User: What chemical problem does this site on the Eubacteriales flavin reductase pose for a 70-residue minibinder?

Target sequence: MERTATQCITYGLYMLSTVWEKKANGCIIDTCMQISHEPVQIAIAVSNQSYTCELLKKSGIFAVSILDETCTFETIKHFGYQSGRDVDKMKTLELPVNEQGIPYLGWQSVAMLGATVTEKISCGSHTLFIGTVIKSKILSEKAPLTYAEYQRRVKMYT

Starting binder: DEEFREFARMFADYFGIPDEDYNYQELRYLYEQYKKEGKDFRDYTKEDFRKLGEKYMPDFNGRFALHMRR

Reply: The site mixes aromatic side chains, charged groups and exposed backbone, so a binder must cover greasy surface while satisfying the polar atoms beside it. All structures and binding effects here come from computation, not measurement. Each trial mutates the binder and is compared with the best design so far, the template.

User: What do N23→R and Y29→N do in trial 1?

Reply: Binder N23 touches target Y150 and Q151, while Y29 lies against target K77 and Y81. The pair is predicted to impair binding. No reliable pose emerges, perhaps because asparagine cannot replace the ring's broad surface or arginine fits poorly.

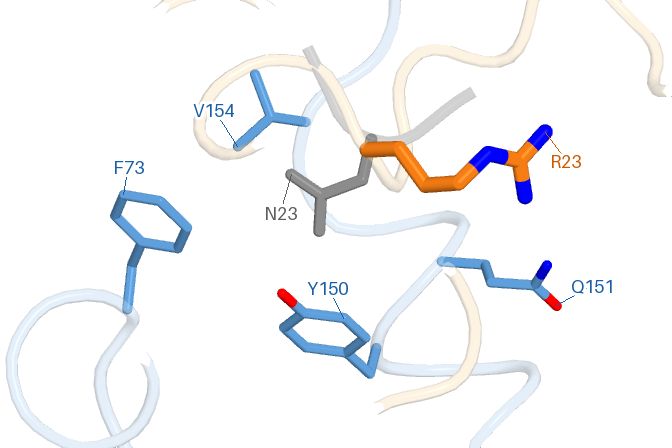
N23→R overlaid on the template's pose near target Y150 and Q151, with the old side chain gray, the new orange and target residues blue. Only one of the repeated predictions is pictured each time, with dashes for its possible hydrogen bonds; the description keeps to bonds found in a majority of the models.

User: Trial 2 pairs N23→D with D59→S?

Reply: Besides the contacts at 23, this affects binder D59, which hydrogen-bonds to target N25, I28 and G80 and forms a salt bridge with K89. Predicted affinity is lower. The placement is uncertain; serine lacks the charge for that bridge, which may contribute.

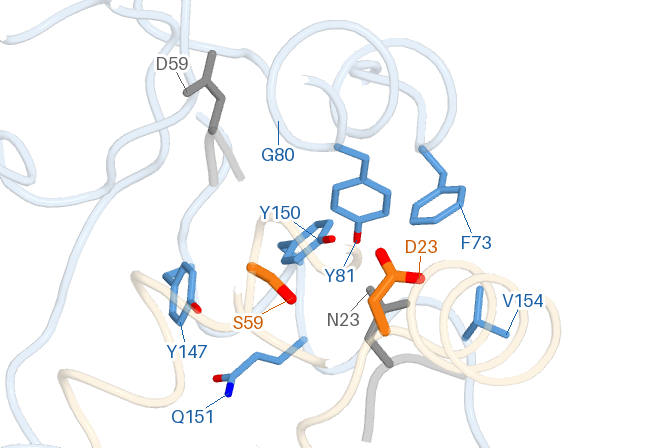
D59→S and N23→D overlaid on the template's pose near target G80, Y81 and Y150.

User: And D59→E with F60→M, in trial 3?

Reply: Next to the acid, binder F60 nestles among target I28, I76, G80, Y81, Y147 and Y150. These mutations are predicted to improve binding, and become the template. E59 gives up target K89 but hydrogen-bonds to T52 and the backbone of Y51 and T52. M60 keeps target I28, I76, G80 and Y81. The longer acid plausibly reaches better partners, though neither mutation is tested alone.

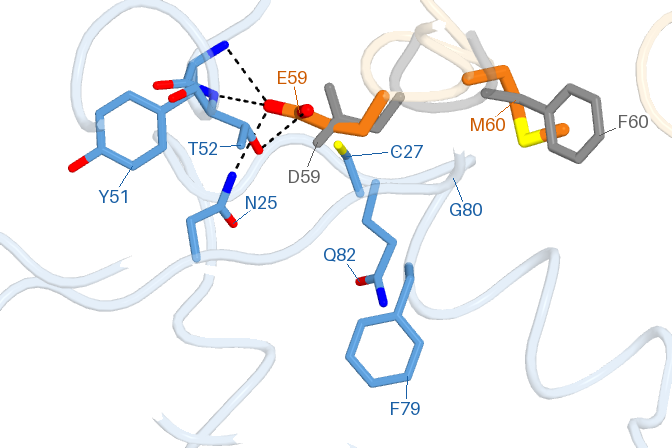
D59→E and F60→M with target N25, Y51, T52 and G80.

User: What about trial 4, M60→K and R63→H?

Reply: Binder M60 occupies that hydrophobic pocket, and R63 touches target Y11 and Y147 and pairs with D30. Predicted binding is reduced. With no dependable pose, one can only suspect the cost of burying lysine's charge.

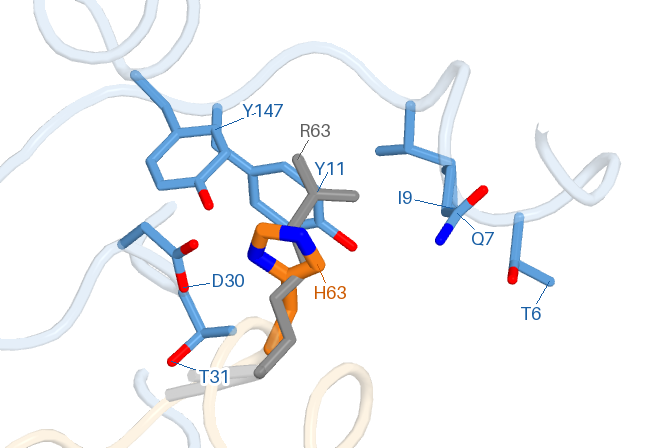
R63→H near target Y11, D30 and Y147.

User: Trial 5 combines D21→Y, Y24→L, Q25→L and P58→L.

Reply: Binder D21 forms a salt bridge with target K155, Y24 covers target K155 to Y157, Q25 meets target F73 and V154, and P58 rests on target Y81 to S83. The set is computed to be strongly unfavorable. No convincing complex forms; losing the bridge, the ring or proline's rigidity could each matter.

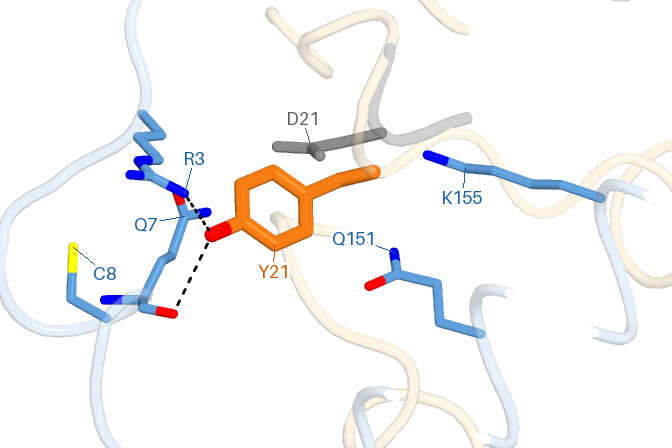
D21→Y near target Q151 and K155.

User: How do E20→D and M57→H fare in trial 6?

Reply: The backbone of binder E20 hydrogen-bonds to target K155, and M57 leans on target Y81. Predicted affinity is much lower. The pose is unresolved. Histidine may be too polar a neighbor for that ring, and aspartate may weaken the binder's helix.

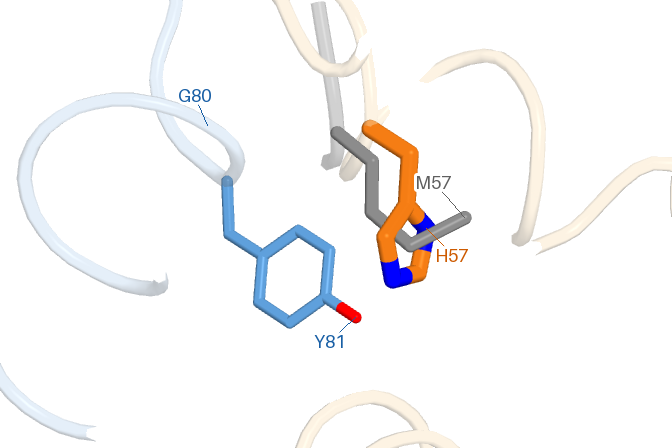
M57→H beside target G80 and Y81.

User: Trial 7 brings Y22→F, Q25→N, Y29→R and M60→Q.

Reply: Binder Y22 only grazes target V154 and K155. Q25 meets target F73 and V154, Y29 covers target K77 and Y81, and M60 fills the pocket. These are predicted to impair binding severely. No clear placement results, possibly because polar groups replace hydrophobic surface at 29 and 60.

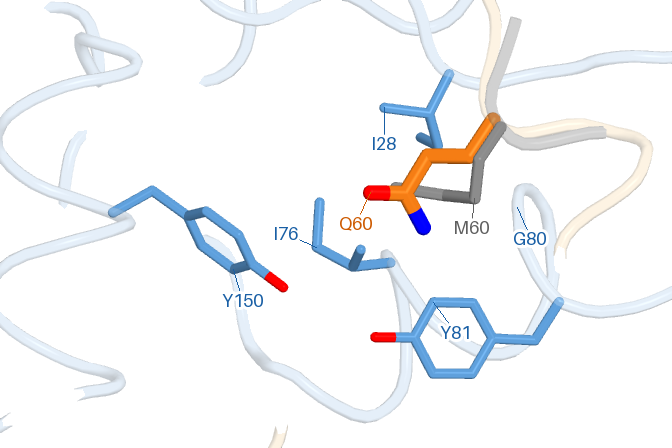
M60→Q among target I28, I76 and Y81.

User: What follows from R63→P and M68→W in trial 8?

Reply: Binder R63 has its salt bridge to target D30, and M68 touches target H126. Predicted binding is essentially unchanged, so the template stays. P63 settles against target T31, A45 and H126, while W68 finds no lasting partner. The bridge appears replaceable.

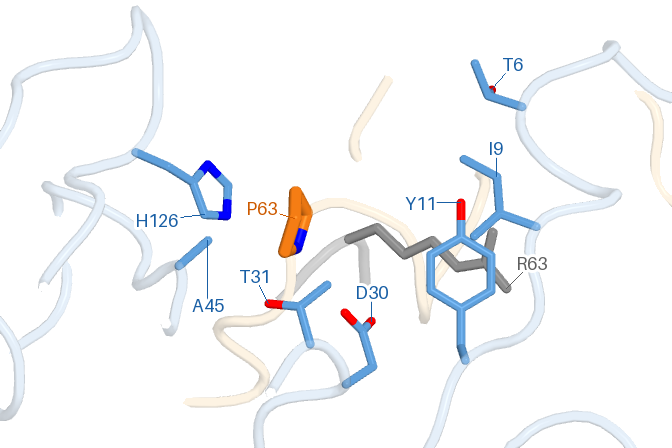
R63→P near target D30, T31, A45 and H126.

User: And trial 9, E20→Y with G62→E?

Reply: Both old residues bond through their backbone, binder E20 to target K155 and G62 to target H126. The pair is computed to be unfavorable. It yields no trustworthy pose; the binder's loop may need glycine's small size or flexibility.

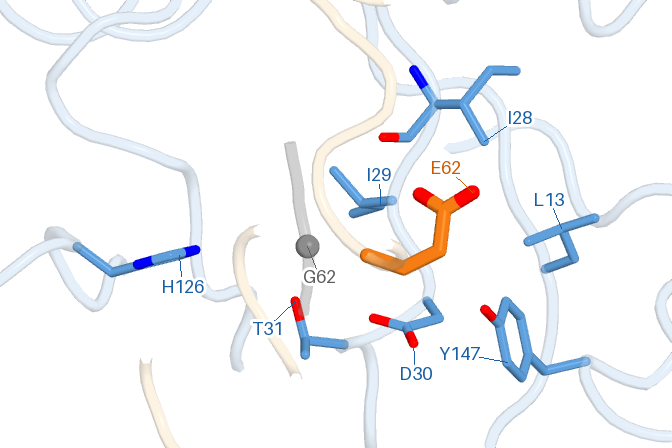
G62→E near target I29, D30 and H126.

User: Trial 10 has M60→Y and N61→L.

Reply: Beside binder M60 in its pocket, N61 touches target C27, V46 and S47 and hydrogen-bonds to I28 and S50. Predicted affinity is lower. Y60 keeps methionine's partners, but L61 loses target V46, S47 and the bond to S50. Leucine's inability to make that side-chain bond is a plausible cause.

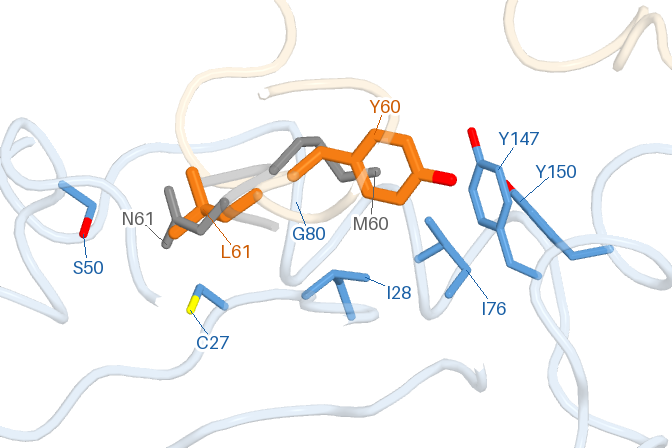
N61→L and M60→Y with target C27, I28, S50 and I76.

User: What of M57→I, R63→Q, H67→Y and M68→L in trial 11?

Reply: Binder M57 touches target Y81, R63 pairs with target D30, H67 meets target S125 and H126, and M68 also meets H126. Predicted binding is improved, and all four carry forward. I57 stays on target Y81, whose backbone gains a hydrogen bond from binder Y29. Q63 keeps a backbone bond to target D30 and touches T31, while Y67 and L68 make no persistent contact. The contacts do not clearly explain the gain.

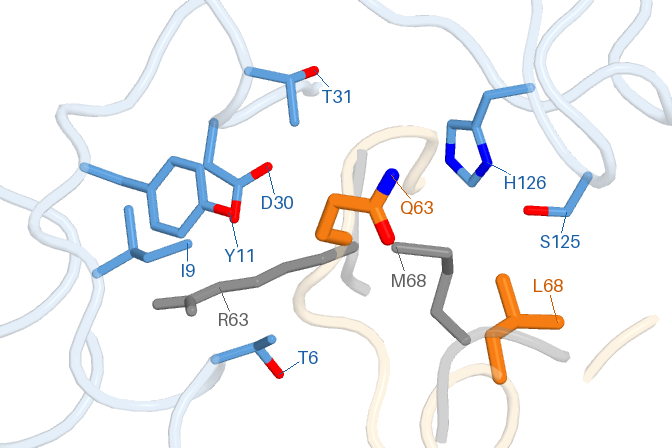
R63→Q and M68→L near target D30, T31 and H126.

User: Trial 12 makes N23→K and Y56→I.

Reply: Binder N23 now rests on target V154, and Y56 just brushes target Y81. Predicted binding is sharply reduced. No pose is well supported. As with arginine and aspartate earlier, charge may suit position 23 poorly, although each came with another mutation.

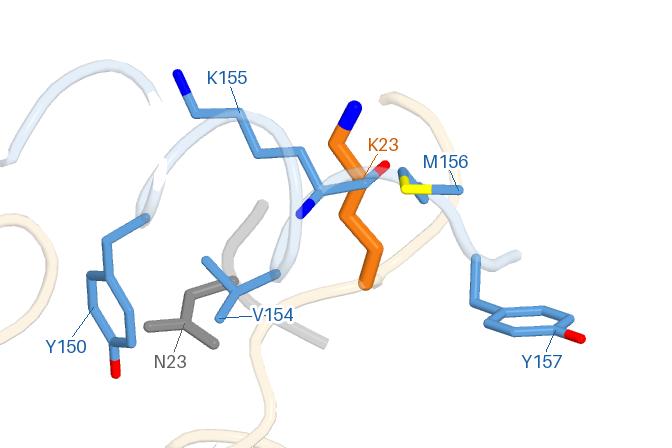
N23→K overlaid on the template's pose near target V154 and K155.

User: And F15→W, I57→A, N61→Q and F64→T in trial 13?

Reply: Binder F15 skims target M1, I57 touches target Y81, N61 bonds to target I28, S47, S50 and H126, and F64 contacts target L13, I28 to D30 and Y147. Together they are computed to be highly unfavorable. The binder has no settled position, perhaps because shrinking 57 and 64 removes hydrophobic packing.

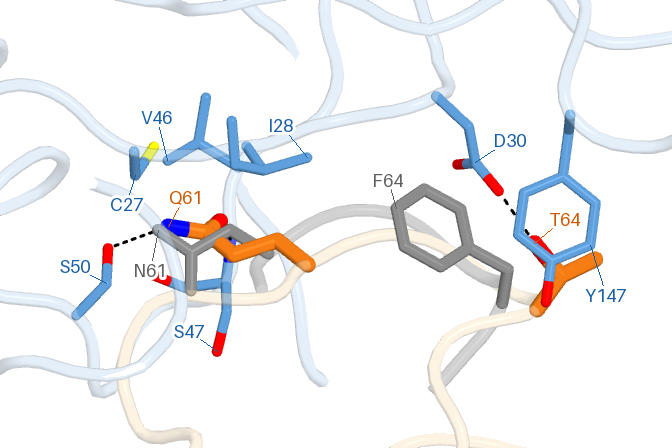
N61→Q and F64→T near target I28, S47, S50 and Y147.

User: What happens with I57→L and Q63→L in trial 14?

Reply: Binder I57 sits on target Y81, and Q63 meets target D30 and T31. Predicted affinity is about the same, and the template stands. L57 keeps its partner, while L63 adds target Y11 and retains the bond to D30, which needs only backbone and so plausibly tolerates different side chains.

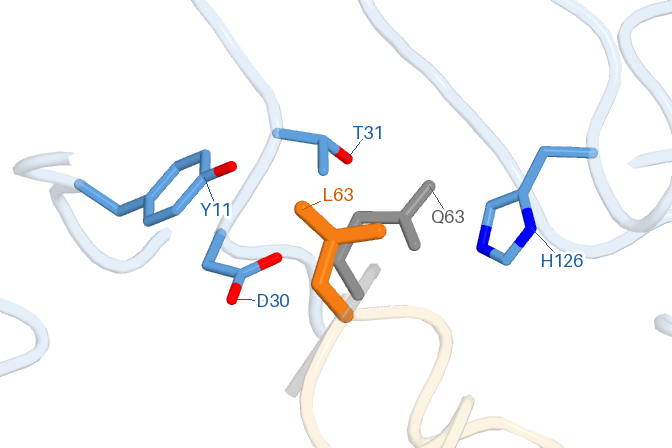
Q63→L with target Y11, D30 and T31.

User: Trial 15 tries Q25→R and I57→F.

Reply: Binder Q25 lies against target F73 and V154, and I57 against target Y81. The combination is predicted to impair binding. Both new residues keep those partners, but binder Y29 loses its bond to target Y81. Arginine's charge may sit badly on the nonpolar patch.

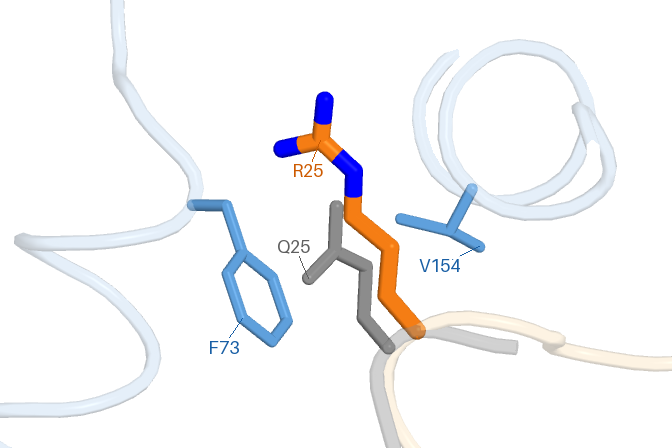
Q25→R against target F73 and V154.

User: How about R5→E and Y22→A, trial 16?

Reply: Binder R5 has no stable target contact by now, and Y22 only grazes target V154 and K155. Predicted affinity is higher, making this the template. E5 remains uninvolved and A22 is marginal to target K155. Elsewhere binder P18 gains target R3 and E26 gains target Y81, while D21 loses its salt bridge. The effect may be indirect, through how the helix sits.

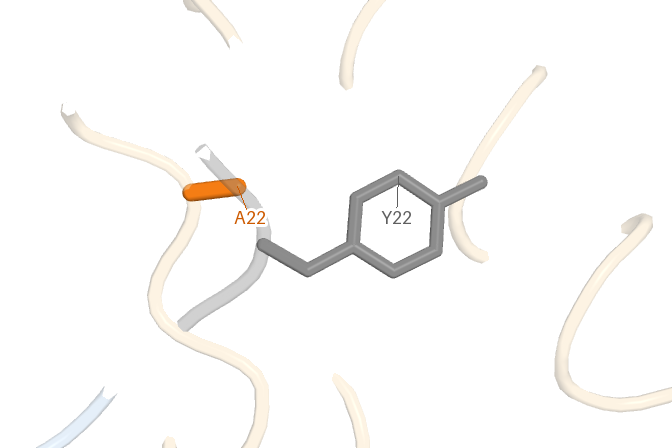
Y22→A, with no target residue near enough to draw.

User: Trial 17 introduces N23→L and Q25→A.

Reply: Binder N23 touches target V154, and Q25 touches target F73. The pair is computed to be favorable and is carried forward. L23 reaches target Y147. A25 fits against target F73, Y150 and V154, with a backbone bond to Q151, and binder D21 regains its bridge to target K155. Leucine and compact alanine probably let the helix nestle against these aromatic rings.

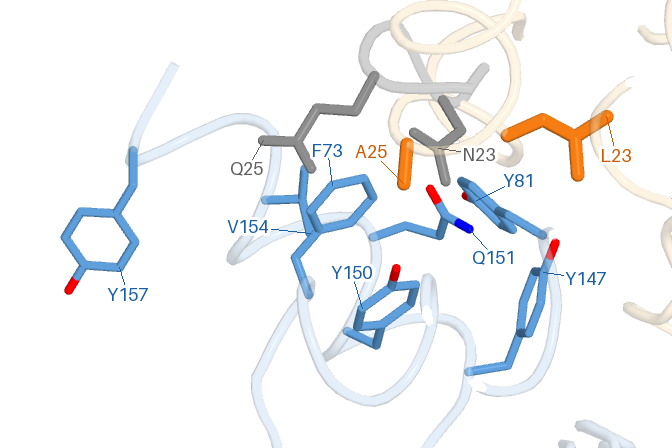
Q25→A and N23→L with target F73, Y147, Y150 and V154.

User: What do Y24→E, E26→R, L66→H and Y67→R do in trial 18?

Reply: Binder Y24 covers target V154 and K155 and bonds to Q151 and T158. E26 touches target Y81 and bonds to Y147 and Q151. L66 meets target H126, and Y67 brushes target Q7. Predicted binding is greatly reduced. No credible pose remains; losing the ring at 24 and reversing the charge at 26 are possible causes.

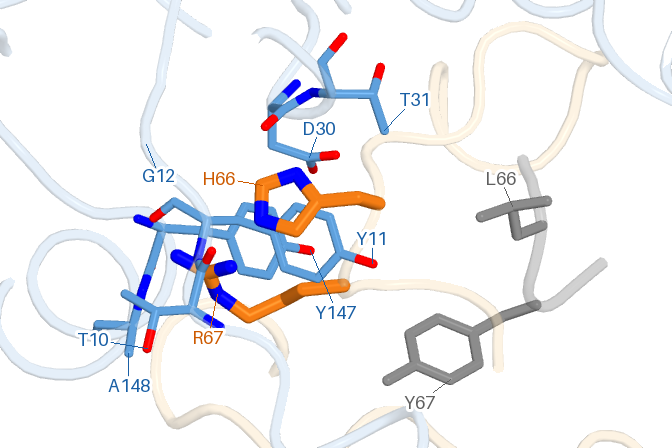
L66→H and Y67→R overlaid on the template's pose near target Y11, D30 and Y147.

User: And P18→R with I57→F in trial 19?

Reply: Binder P18 contacts target M1 to R3 and Q7, and I57 contacts target Y81. Predicted binding is effectively unchanged, so neither is kept. R18 shifts to target T4 and bonds through its backbone to Q7, while F57 stays on target Y81. Phenylalanine's apparent tolerance here points tentatively to arginine as the problem in trial 15.

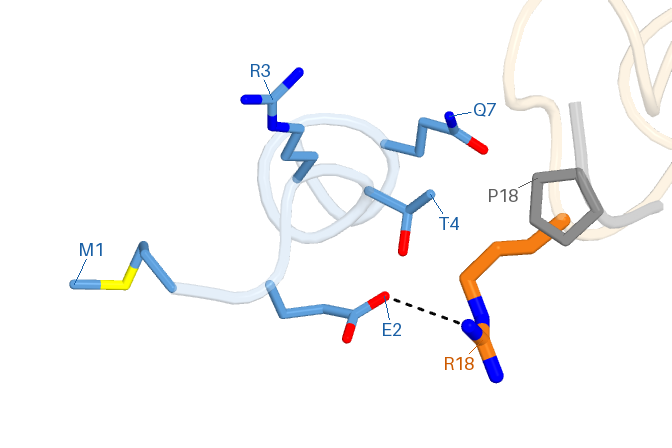
P18→R near target R3, T4 and Q7.

User: Which design is best overall?

Reply: The one from trial 17, with predicted binding far better than the start and a confidently modelled interface. It carries R5→E, Y22→A, N23→L, Q25→A, M57→I, D59→E, F60→M, R63→Q, H67→Y and M68→L.

Final binder: DEEFEEFARMFADYFGIPDEDALYAELRYLYEQYKKEGKDFRDYTKEDFRKLGEKYIPEMNGQFALYLRR

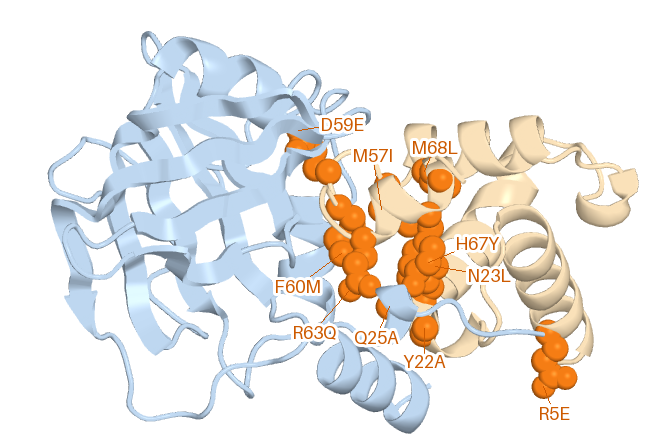
The final complex, with the target pale blue, the binder pale orange and side chains differing from the start as orange spheres.

User: So what does this target want from a binder?

Reply: The predictions favor two main contact regions, though every trial combines mutations, so individual preferences are inferences. The binder's loop bonds to the backbone of target I28 and G80. It does best with a hydrophobic residue at 57 against target Y81, proline at 58, glutamate at 59 reaching target Y51 and T52, methionine in the pocket at 60, asparagine at 61 for target S50, and glycine at 62. Position 63 is more permissive.

On the binder's second helix, they favor leucine at 23 and alanine at 25 against the target's aromatic patch, tyrosines at 24 and 29, and acids at 21 and 26 for target K155 and for Y147 and Q151, respectively. They argue against charge at 23 or 25, strongly polar side chains at 60, replacing those tyrosines, and disturbing 61 or 62.